Nanobody design against an ester cyclase

The nanobody covered a surface of helices, strands and loops on an ester cyclase from a Chloroflexota bacterium, where aromatic and aliphatic side chains lay among charged ones. Every complex described here was modeled, and every effect on binding was a prediction rather than a measurement.

Target sequence: MSAEENAALVRRYFAECVARLGGPDRDRALALADELLTDDFVMFYNNDTDEEAGHGRTHHKAFLVTHARNFPDDHWTVEALVAEGDTVACRWRIQSKHARTGSSIDVRAADFFRVRDGRLAELRRFLDFKGLDQQKVRPRT

Starting nanobody: DVQLVESGGGLVQPGGSLRLSCAASESISKWRTVAWYRQGPGEQRELVAVIIGSWLEDYADSVKGRFTISRDNAKNMVYLLMSNLRPEDTAVYYCNRGRKGPWGQGTQVTVSS

Co-folded model of the target and the binder:
């Protein structure tokens, strides 16, 4: 597929799959995940080894549902996206509020996707977990 | 080999609370996913709670609203705060990074009147 088609695939993943799991379109979003992801899809964070990575489309769908349950009102912004060959790289921002604690987050990350056979086959995400943890609300006196 | 030490269990009355702790022999900051499991008498080990990173929590239906998983990477500790305990919560509780061995000895929680 062309780089332009690969870029569109990643934009749909964020806009129509990830962003819709917290609302009334959840079933449609989960069905779209089955169309957009390979069955052997794999996700890495930072320096994850293969053992540490999240293997399989089913596993990733469960991860996305868990994210939406904890952050049901995400505001996702794709701030930059470049595509070449089977690789799509993007930088995104999420602004959200944690459902249990009410703590707000405002975080950016960089994602590198690999496309295979018209589907997303790999996601490698670079995210500052320490910075994210520092955004937790602490009790006030 | 990673060693896991669970603690904080005990005998408690229905409606009571306990906080379980888990210490690991290696840095848990390397562990994206951490979970608590339990095994009741004559039962298989079952997932109770999971945390992905420090923010994404998920729970078995039987404990939702009563249990809270947390982690403190700086102290190298994982916690399970249990409230409104019921007799069916009686079990040995274990922490682990994903059902992979090794397992610790666990900590016994007994809820009885």
């Amino acid at each position: 597929m062309s780089a332009e088609e690969n870029a569109a695939l990643v934009r749909r993943y964020f806009a129509e799959c990830v962003a819709r799991l917290g609302g009334p379109d959840r079933d449609r979003a989960l069905a779209l995940a089955d169309e957009l992801l390979t069955d052997d899809f794999v996700m890495f964070y930072n320096n994850d080894t293969d053992e540490e990575a999240g293997h399989g489309r089913t596993h990733h769908k469960a991860f996305l549902v868990t994210h939406a349950r904890n952050f049901p009102d995400d505001h996702w912004t794709v701030e930059a996206l470049v595509a070449e060959g089977d690789t799509v790289a993007c930088r995104w921002r999420i602004q959200s509020k944690h459902a249990r604690t009410g703590s707000s987050i405002d975080v950016r990350a960089a994602d590198f996707f690999r496309v295979r056979d018209g589907r997303l086959a790999e996601l490698r995400r670079f995210l500052d977990f320490k910075g994210l943890d520092q955004q937790k609300v602490r009790p006030r006196t | 080999d990673v060693q896991l030490v669970e603690s904080g269990g005990g005998l408690v009355q229905p409606g009571g609370s306990l906080r379980l702790s888990c210490a690991a022999s290696e840095s848990i900051s390397k562990w994206r996913t951490v979970a608590w499991y339990r095994q009741g008498p004559g039962e298989q080990r079952e997932l109770v709670a999971v945390i992905i990173g420090s923010w994404l929590e998920d729970y078995a239906d039987s404990v939702k609203g009563r249990f809270t998983i947390s982690r403190d990477n700086a102290k190298n500790m994982v916690y399970l705060l249990m409230s409104n305990l019921r007799p069916e919560d009686t079990a040995v509780y274990y922490c682990n990074r994903g059902r992979k061995g090794p397992w610790g000895q666990g900590t016994q929680v007994t809820v009885s009147s």

Numbering ran sequentially along each chain, not by an antibody scheme. Each design was made from, and compared with, the best so far, called the parent. All replacements were in the binder.

The first design combined R32K and G53A. In CDR1, R32 lay against the target's Y45 and F129 and formed a salt bridge with its D48; G53, in CDR2, had no steady contact. Predicted binding was essentially unchanged, and the parent stayed. Lysine preserved the charge and the contacts, while the alanine methyl reached target F129.

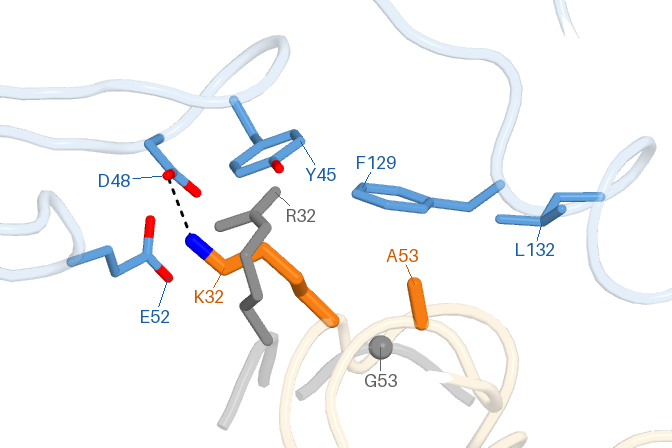
R32K and G53A near target Y45, D48 and F129, with old side chains gray, new ones orange and target residues blue. The close-ups each come from a single predicted structure, whose polar contacts are dashed; the discussion ignores those that don't recur across predictions.

Next came S29V and W55F. S29 had no steady partner, whereas W55 touched target F71, H98, S103, I105, L132, Q135 and K136. The pair was predicted to boost binding and became the parent. F55 gave up Q135 and a hydrogen bond to the L132 backbone, but kept the rest, including its backbone hydrogen bond to H98. V29 made no steady contact. The smaller ring may have fitted more easily, though its contribution was not isolated.

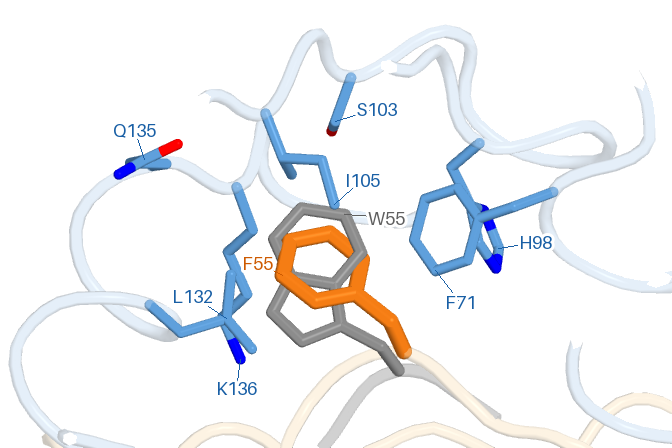
W55F beside target F71, H98, I105 and L132.

L56N and E57D altered two CDR2 neighbors. L56 rested on target F63, H67, N70 and F71; E57 formed a salt bridge with target R100 and a backbone hydrogen bond to N70. This design was computed to be strongly unfavorable, and could not be placed reliably on the target. Asparagine probably suited the aromatic patch poorly, and aspartate may have fallen short of R100.

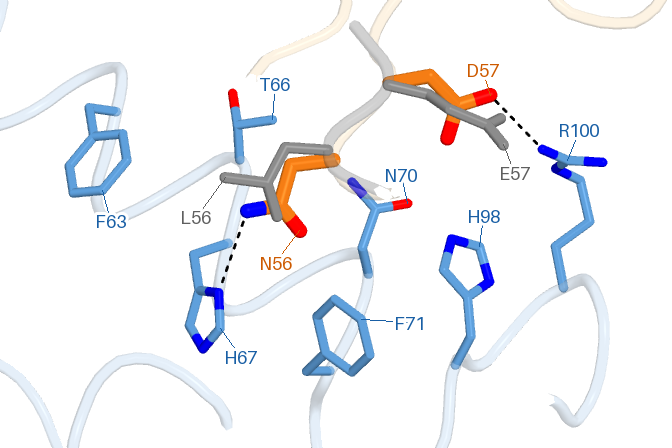
L56N and E57D near target F63, F71 and R100.

R32H and F55V replaced the arginine paired with target D48 and the ring beside target F71 and I105. Together they were predicted to diminish binding. H32 offered D48 only a hydrogen bond, and V55 kept side-chain contact with just F71 and L132. Histidine is mostly uncharged, so the lost salt bridge was a plausible cost.

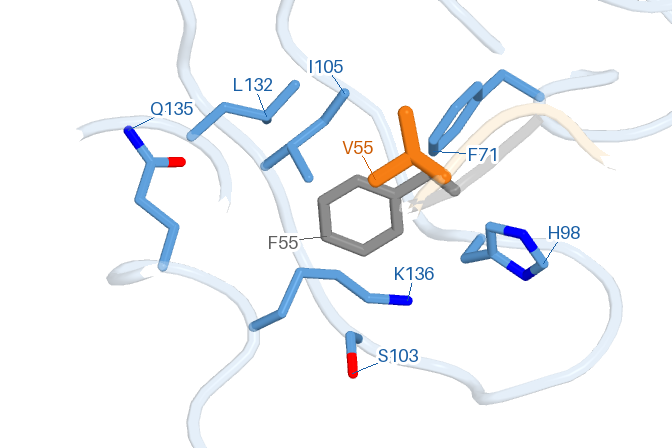
F55V beside target F71, I105 and L132.

L56T changed the leucine on target F63 and F71, while K100N, in CDR3, changed a lysine paired with target E51. The computed effect was very unfavorable, with no dependable binding geometry. Loss of hydrophobic surface, of charge, or of both could have been responsible.

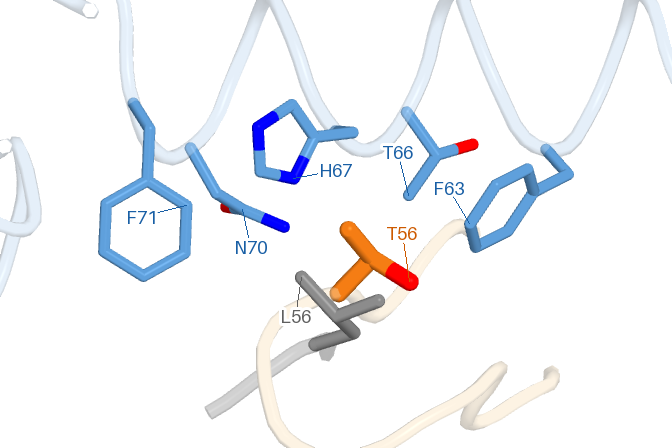
L56T near target F63, H67 and F71.

S54G was tried with F55W. S54 hydrogen-bonded to target D133, and F55 lay between target F71 and L132. The prediction was diminished binding. Tryptophan regained target Q135, while glycine lost D133 and bonded to K136 through its backbone. Greater loop flexibility or the bulkier ring may have been the cost.

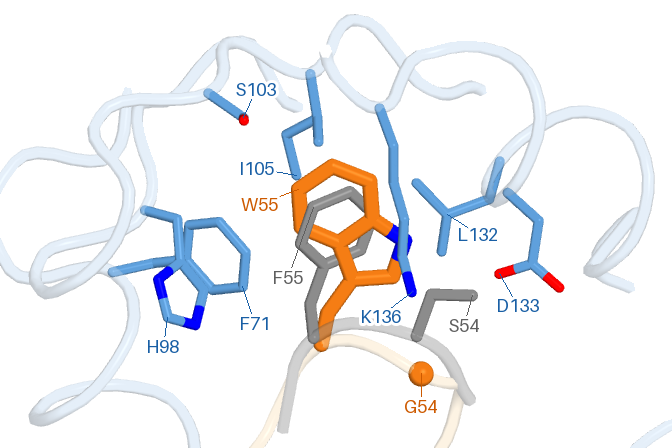
F55W and S54G near target F71, L132, D133 and K136.

Another design joined F55W, at the same ring site, to R32N, at the salt bridge with target D48. It was predicted to diminish binding sharply. N32 hydrogen-bonded to D48 and the target's Y45 backbone, and W55 to target D133. These neutral bonds apparently could not substitute for the charge pair, although tryptophan may have shared the blame.

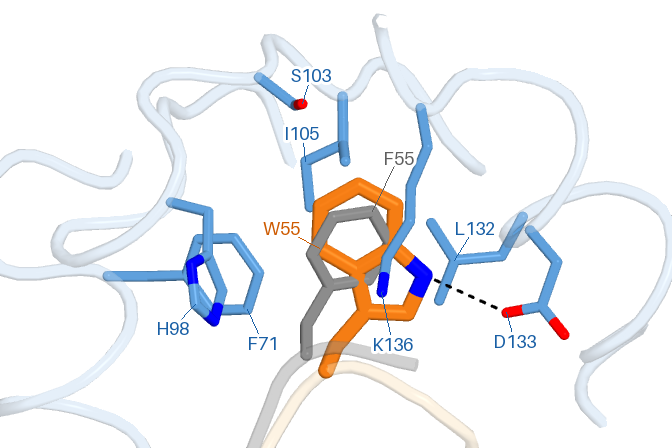
F55W among target F71, H98, L132 and D133.

K30N was then combined with R32K and G53A. K30 had no steady contact, R32 paired with target D48, and G53 only grazed target F129. Computed to be favorable, the three replacements were carried forward. K32 kept the salt bridge and added a hydrogen bond to the target's E52 backbone; A53 settled against F129, and N30 brushed F129 and K130. R32K and G53A had been neutral earlier, so either K30N or the changed parent presumably mattered.

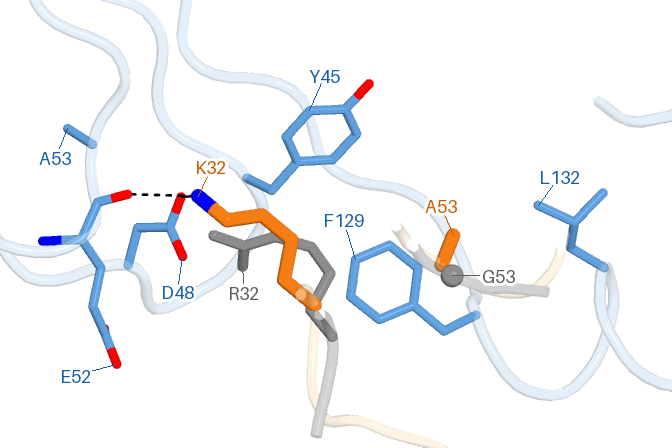
R32K and G53A near target Y45, D48, E52 and F129.

V29I, S54L and F55D followed. V29 now touched target K130, S54 bonded to target D133, and F55 covered the patch around target I105. Predicted binding held about level, so the parent remained. D55 lost most ring contacts but kept the backbone bond to H98, while L54 lay against target F129, L132 and D133, and I29 also reached D133. Those gains may have offset the loss, or the ring was dispensable.

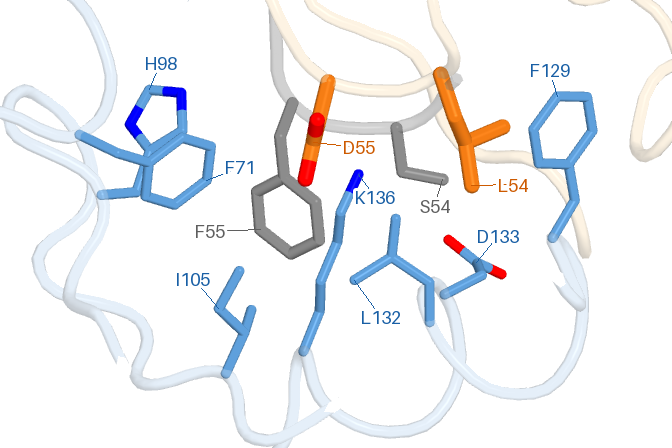
F55D and S54L near target F71, H98, F129 and L132.

S54R and L56Y replaced the serine at target D133 and the leucine on target F63, H67, N70 and F71. The result was computed to be highly unfavorable. Yet R54 gained a salt bridge with D133, and Y56 kept leucine's partners and hydrogen-bonded to H67. The new contacts did not explain the outcome, though the added bulk may have disturbed the fit: binder V29, R71 and N73 all lost contacts.

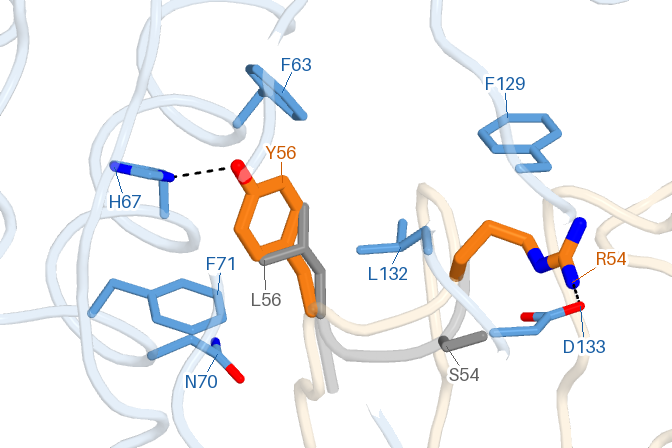
L56Y and S54R near target F63, H67, F129 and D133.

V29N, S54N and E57W changed the residues facing target K130, D133 and R100, respectively. Binding was predicted to diminish greatly, and the binder's position became uncertain. Tryptophan could not reproduce glutamate's salt bridge, which was one possible cause among three.

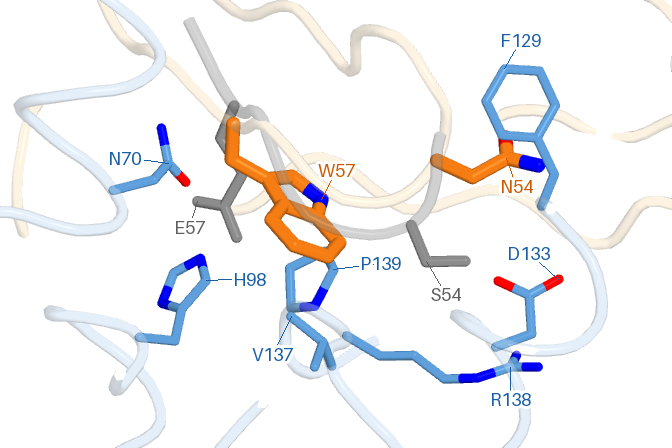
E57W and S54N near target N70, H98, F129 and D133.

I52L replaced a residue without steady contacts, and S54P the serine bonded to target D133. These were predicted to boost binding, giving a new parent. L52 reached target T66, P54 met target F129 and L132, and binder A53 moved from F129 to Y45. Proline offered nonpolar surface and may have stiffened the loop, but the two replacements were not separated.

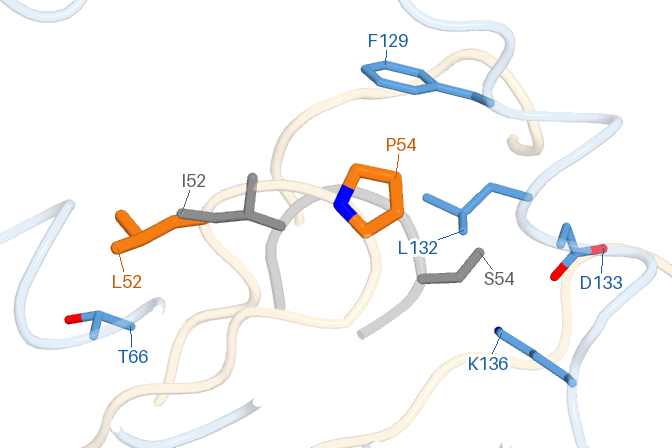
S54P and I52L near target T66, F129 and L132.

P54S, L56A and E57H altered the proline on target F129 and L132, the leucine on target F63, H67 and F71, and the glutamate at target R100. The combination proved strongly unfavorable in the computation. The binder shifted: S54 moved to F71, A56 lost F63 and H67, and H57 touched R100 without a salt bridge. Several anchors had probably loosened together.

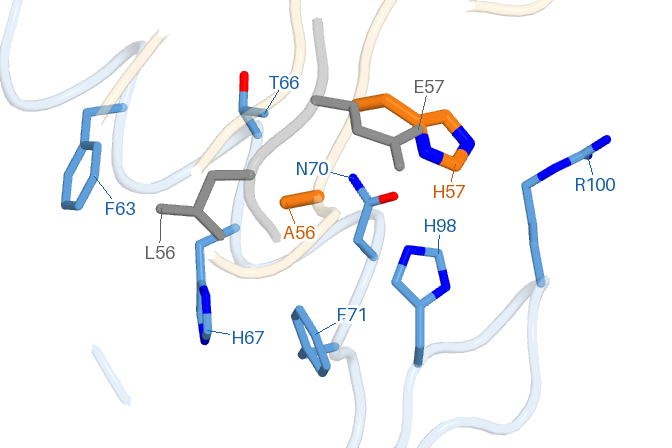
L56A and E57H near target F63, H67, F71 and R100.

K32N and E57Y replaced the partners of target D48 and R100. This was predicted to diminish binding severely, and no trustworthy arrangement emerged. Neither new residue was charged, so the loss of two salt bridges was the likely reason.

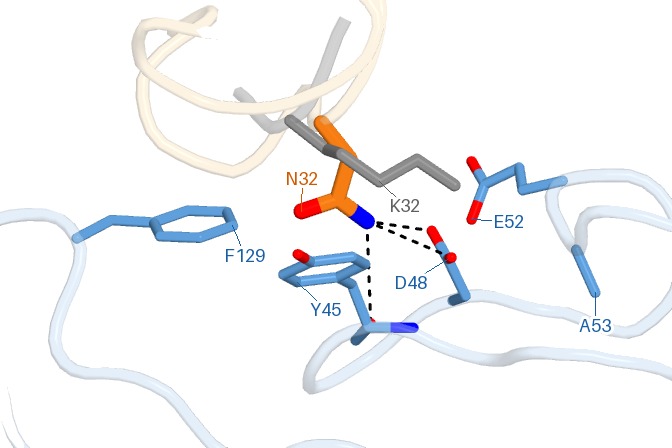
K32N near target Y45, D48 and F129.

F55S and L56S changed the adjacent side chains that together covered target F63, H67, F71, I105 and L132. The computed outcome was markedly unfavorable. S55 retained only its backbone bond to target H98, and S56 touched only N70. Two small polar residues probably left too much hydrophobic surface uncovered.

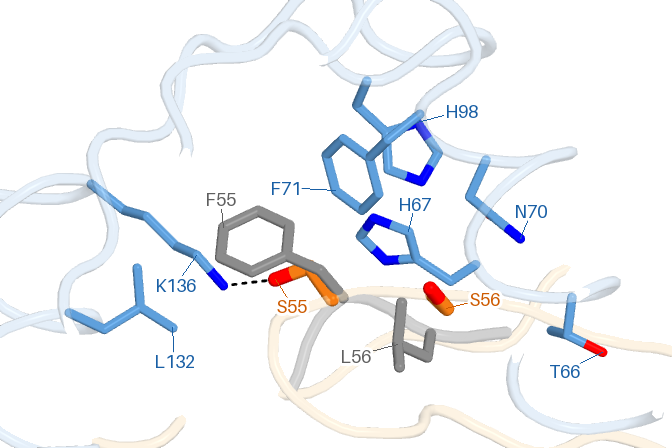
F55S and L56S near target N70, F71, H98 and L132.

A53M, L56T and D58L replaced residues that met target Y45, the F63 patch and, by a salt bridge, R69. A large drop in binding was predicted, with no well-defined complex. Methionine may have crowded its site while the others surrendered hydrophobic contact and charge.

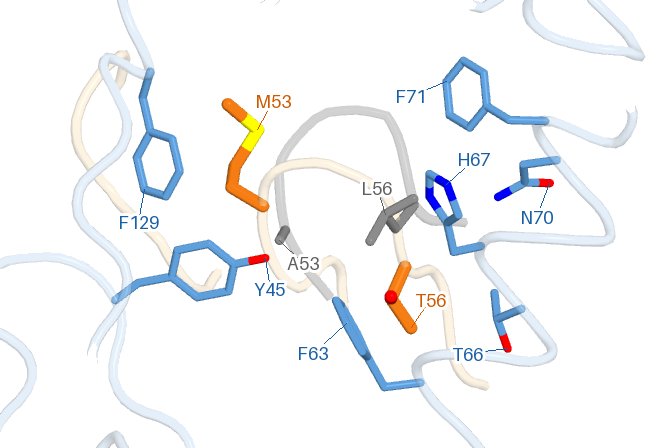
L56T and A53M near target Y45, F63, F71 and F129.

L56V and D58Y changed the leucine on target F63, H67 and F71 and the aspartate at target R69. They were computed to be very unfavorable. V56 touched F63 and T66 but lost H67 and F71; Y58 traded the salt bridge for hydrogen bonds to the target backbone at A62 and F63. Binder F55 also lost its H98 bond, suggesting a displaced loop.

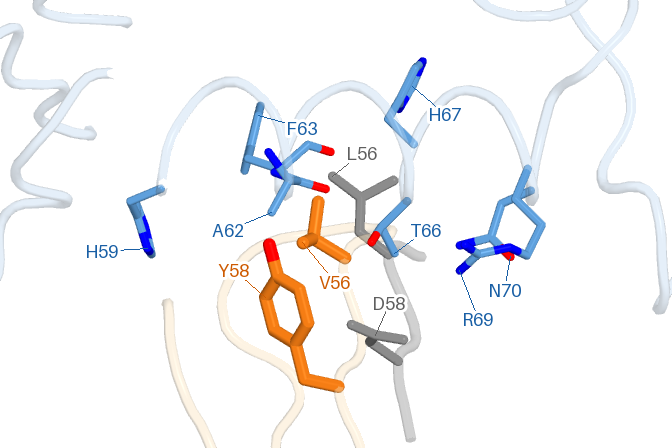
L56V and D58Y near target A62, F63, T66 and R69.

N30I and F55Q replaced an asparagine that skimmed target F129 and the ring spanning target F71 to L132. Predicted binding scarcely moved, and the parent was kept. I30 remained peripheral, while Q55 held only F71 and the backbone bond to H98. The ring's many contacts apparently mattered less than they seemed to.

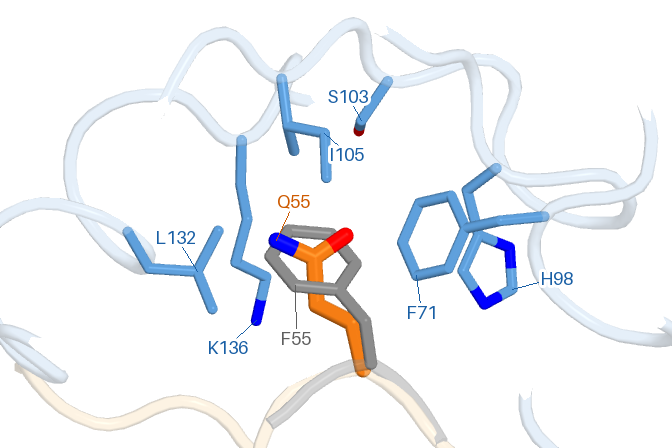
F55Q beside target F71, H98, I105 and L132.

The best design carried S29V, K30N, R32K, I52L, G53A, S54P and W55F. Together these were predicted to boost binding greatly over the start, with a confidently modeled interface.

Final nanobody: DVQLVESGGGLVQPGGSLRLSCAASESIVNWKTVAWYRQGPGEQRELVAVILAPFLEDYADSVKGRFTISRDNAKNMVYLLMSNLRPEDTAVYYCNRGRKGPWGQGTQVTVSS

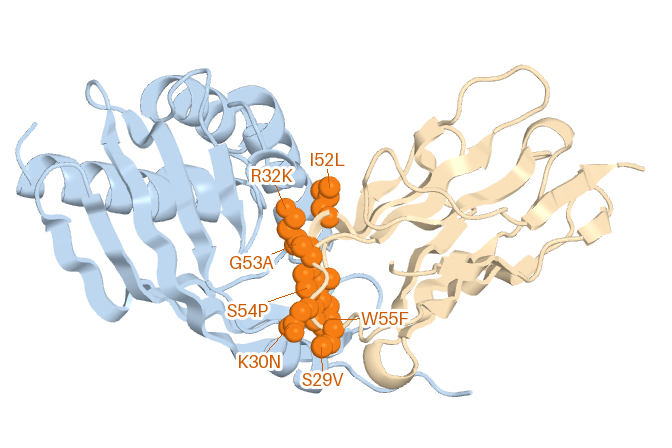
The final complex, with the target pale blue, the binder pale orange and side chains differing from the start as orange spheres.

The predictions favored leucine at binder position 56, against target F63, H67 and F71; every design with a smaller, more polar or aromatic residue there fared far worse. They also favored matched charges: lysine or arginine at 32 for target D48, glutamate at 57 for target R100, and aspartate at 58 for target R69, although 58 was only ever changed alongside 56. Compact nonpolar residues at binder positions 52 to 54 suited target T66, Y45, F129 and L132. Position 55 was more tolerant: phenylalanine was retained, but glutamine and aspartate appeared in neutral designs that kept the backbone bond to target H98. Because replacements always came in groups, these preferences were inferences. The changes to avoid were replacing L56, neutralizing the three charged positions, and trading them for extra hydrogen bonds.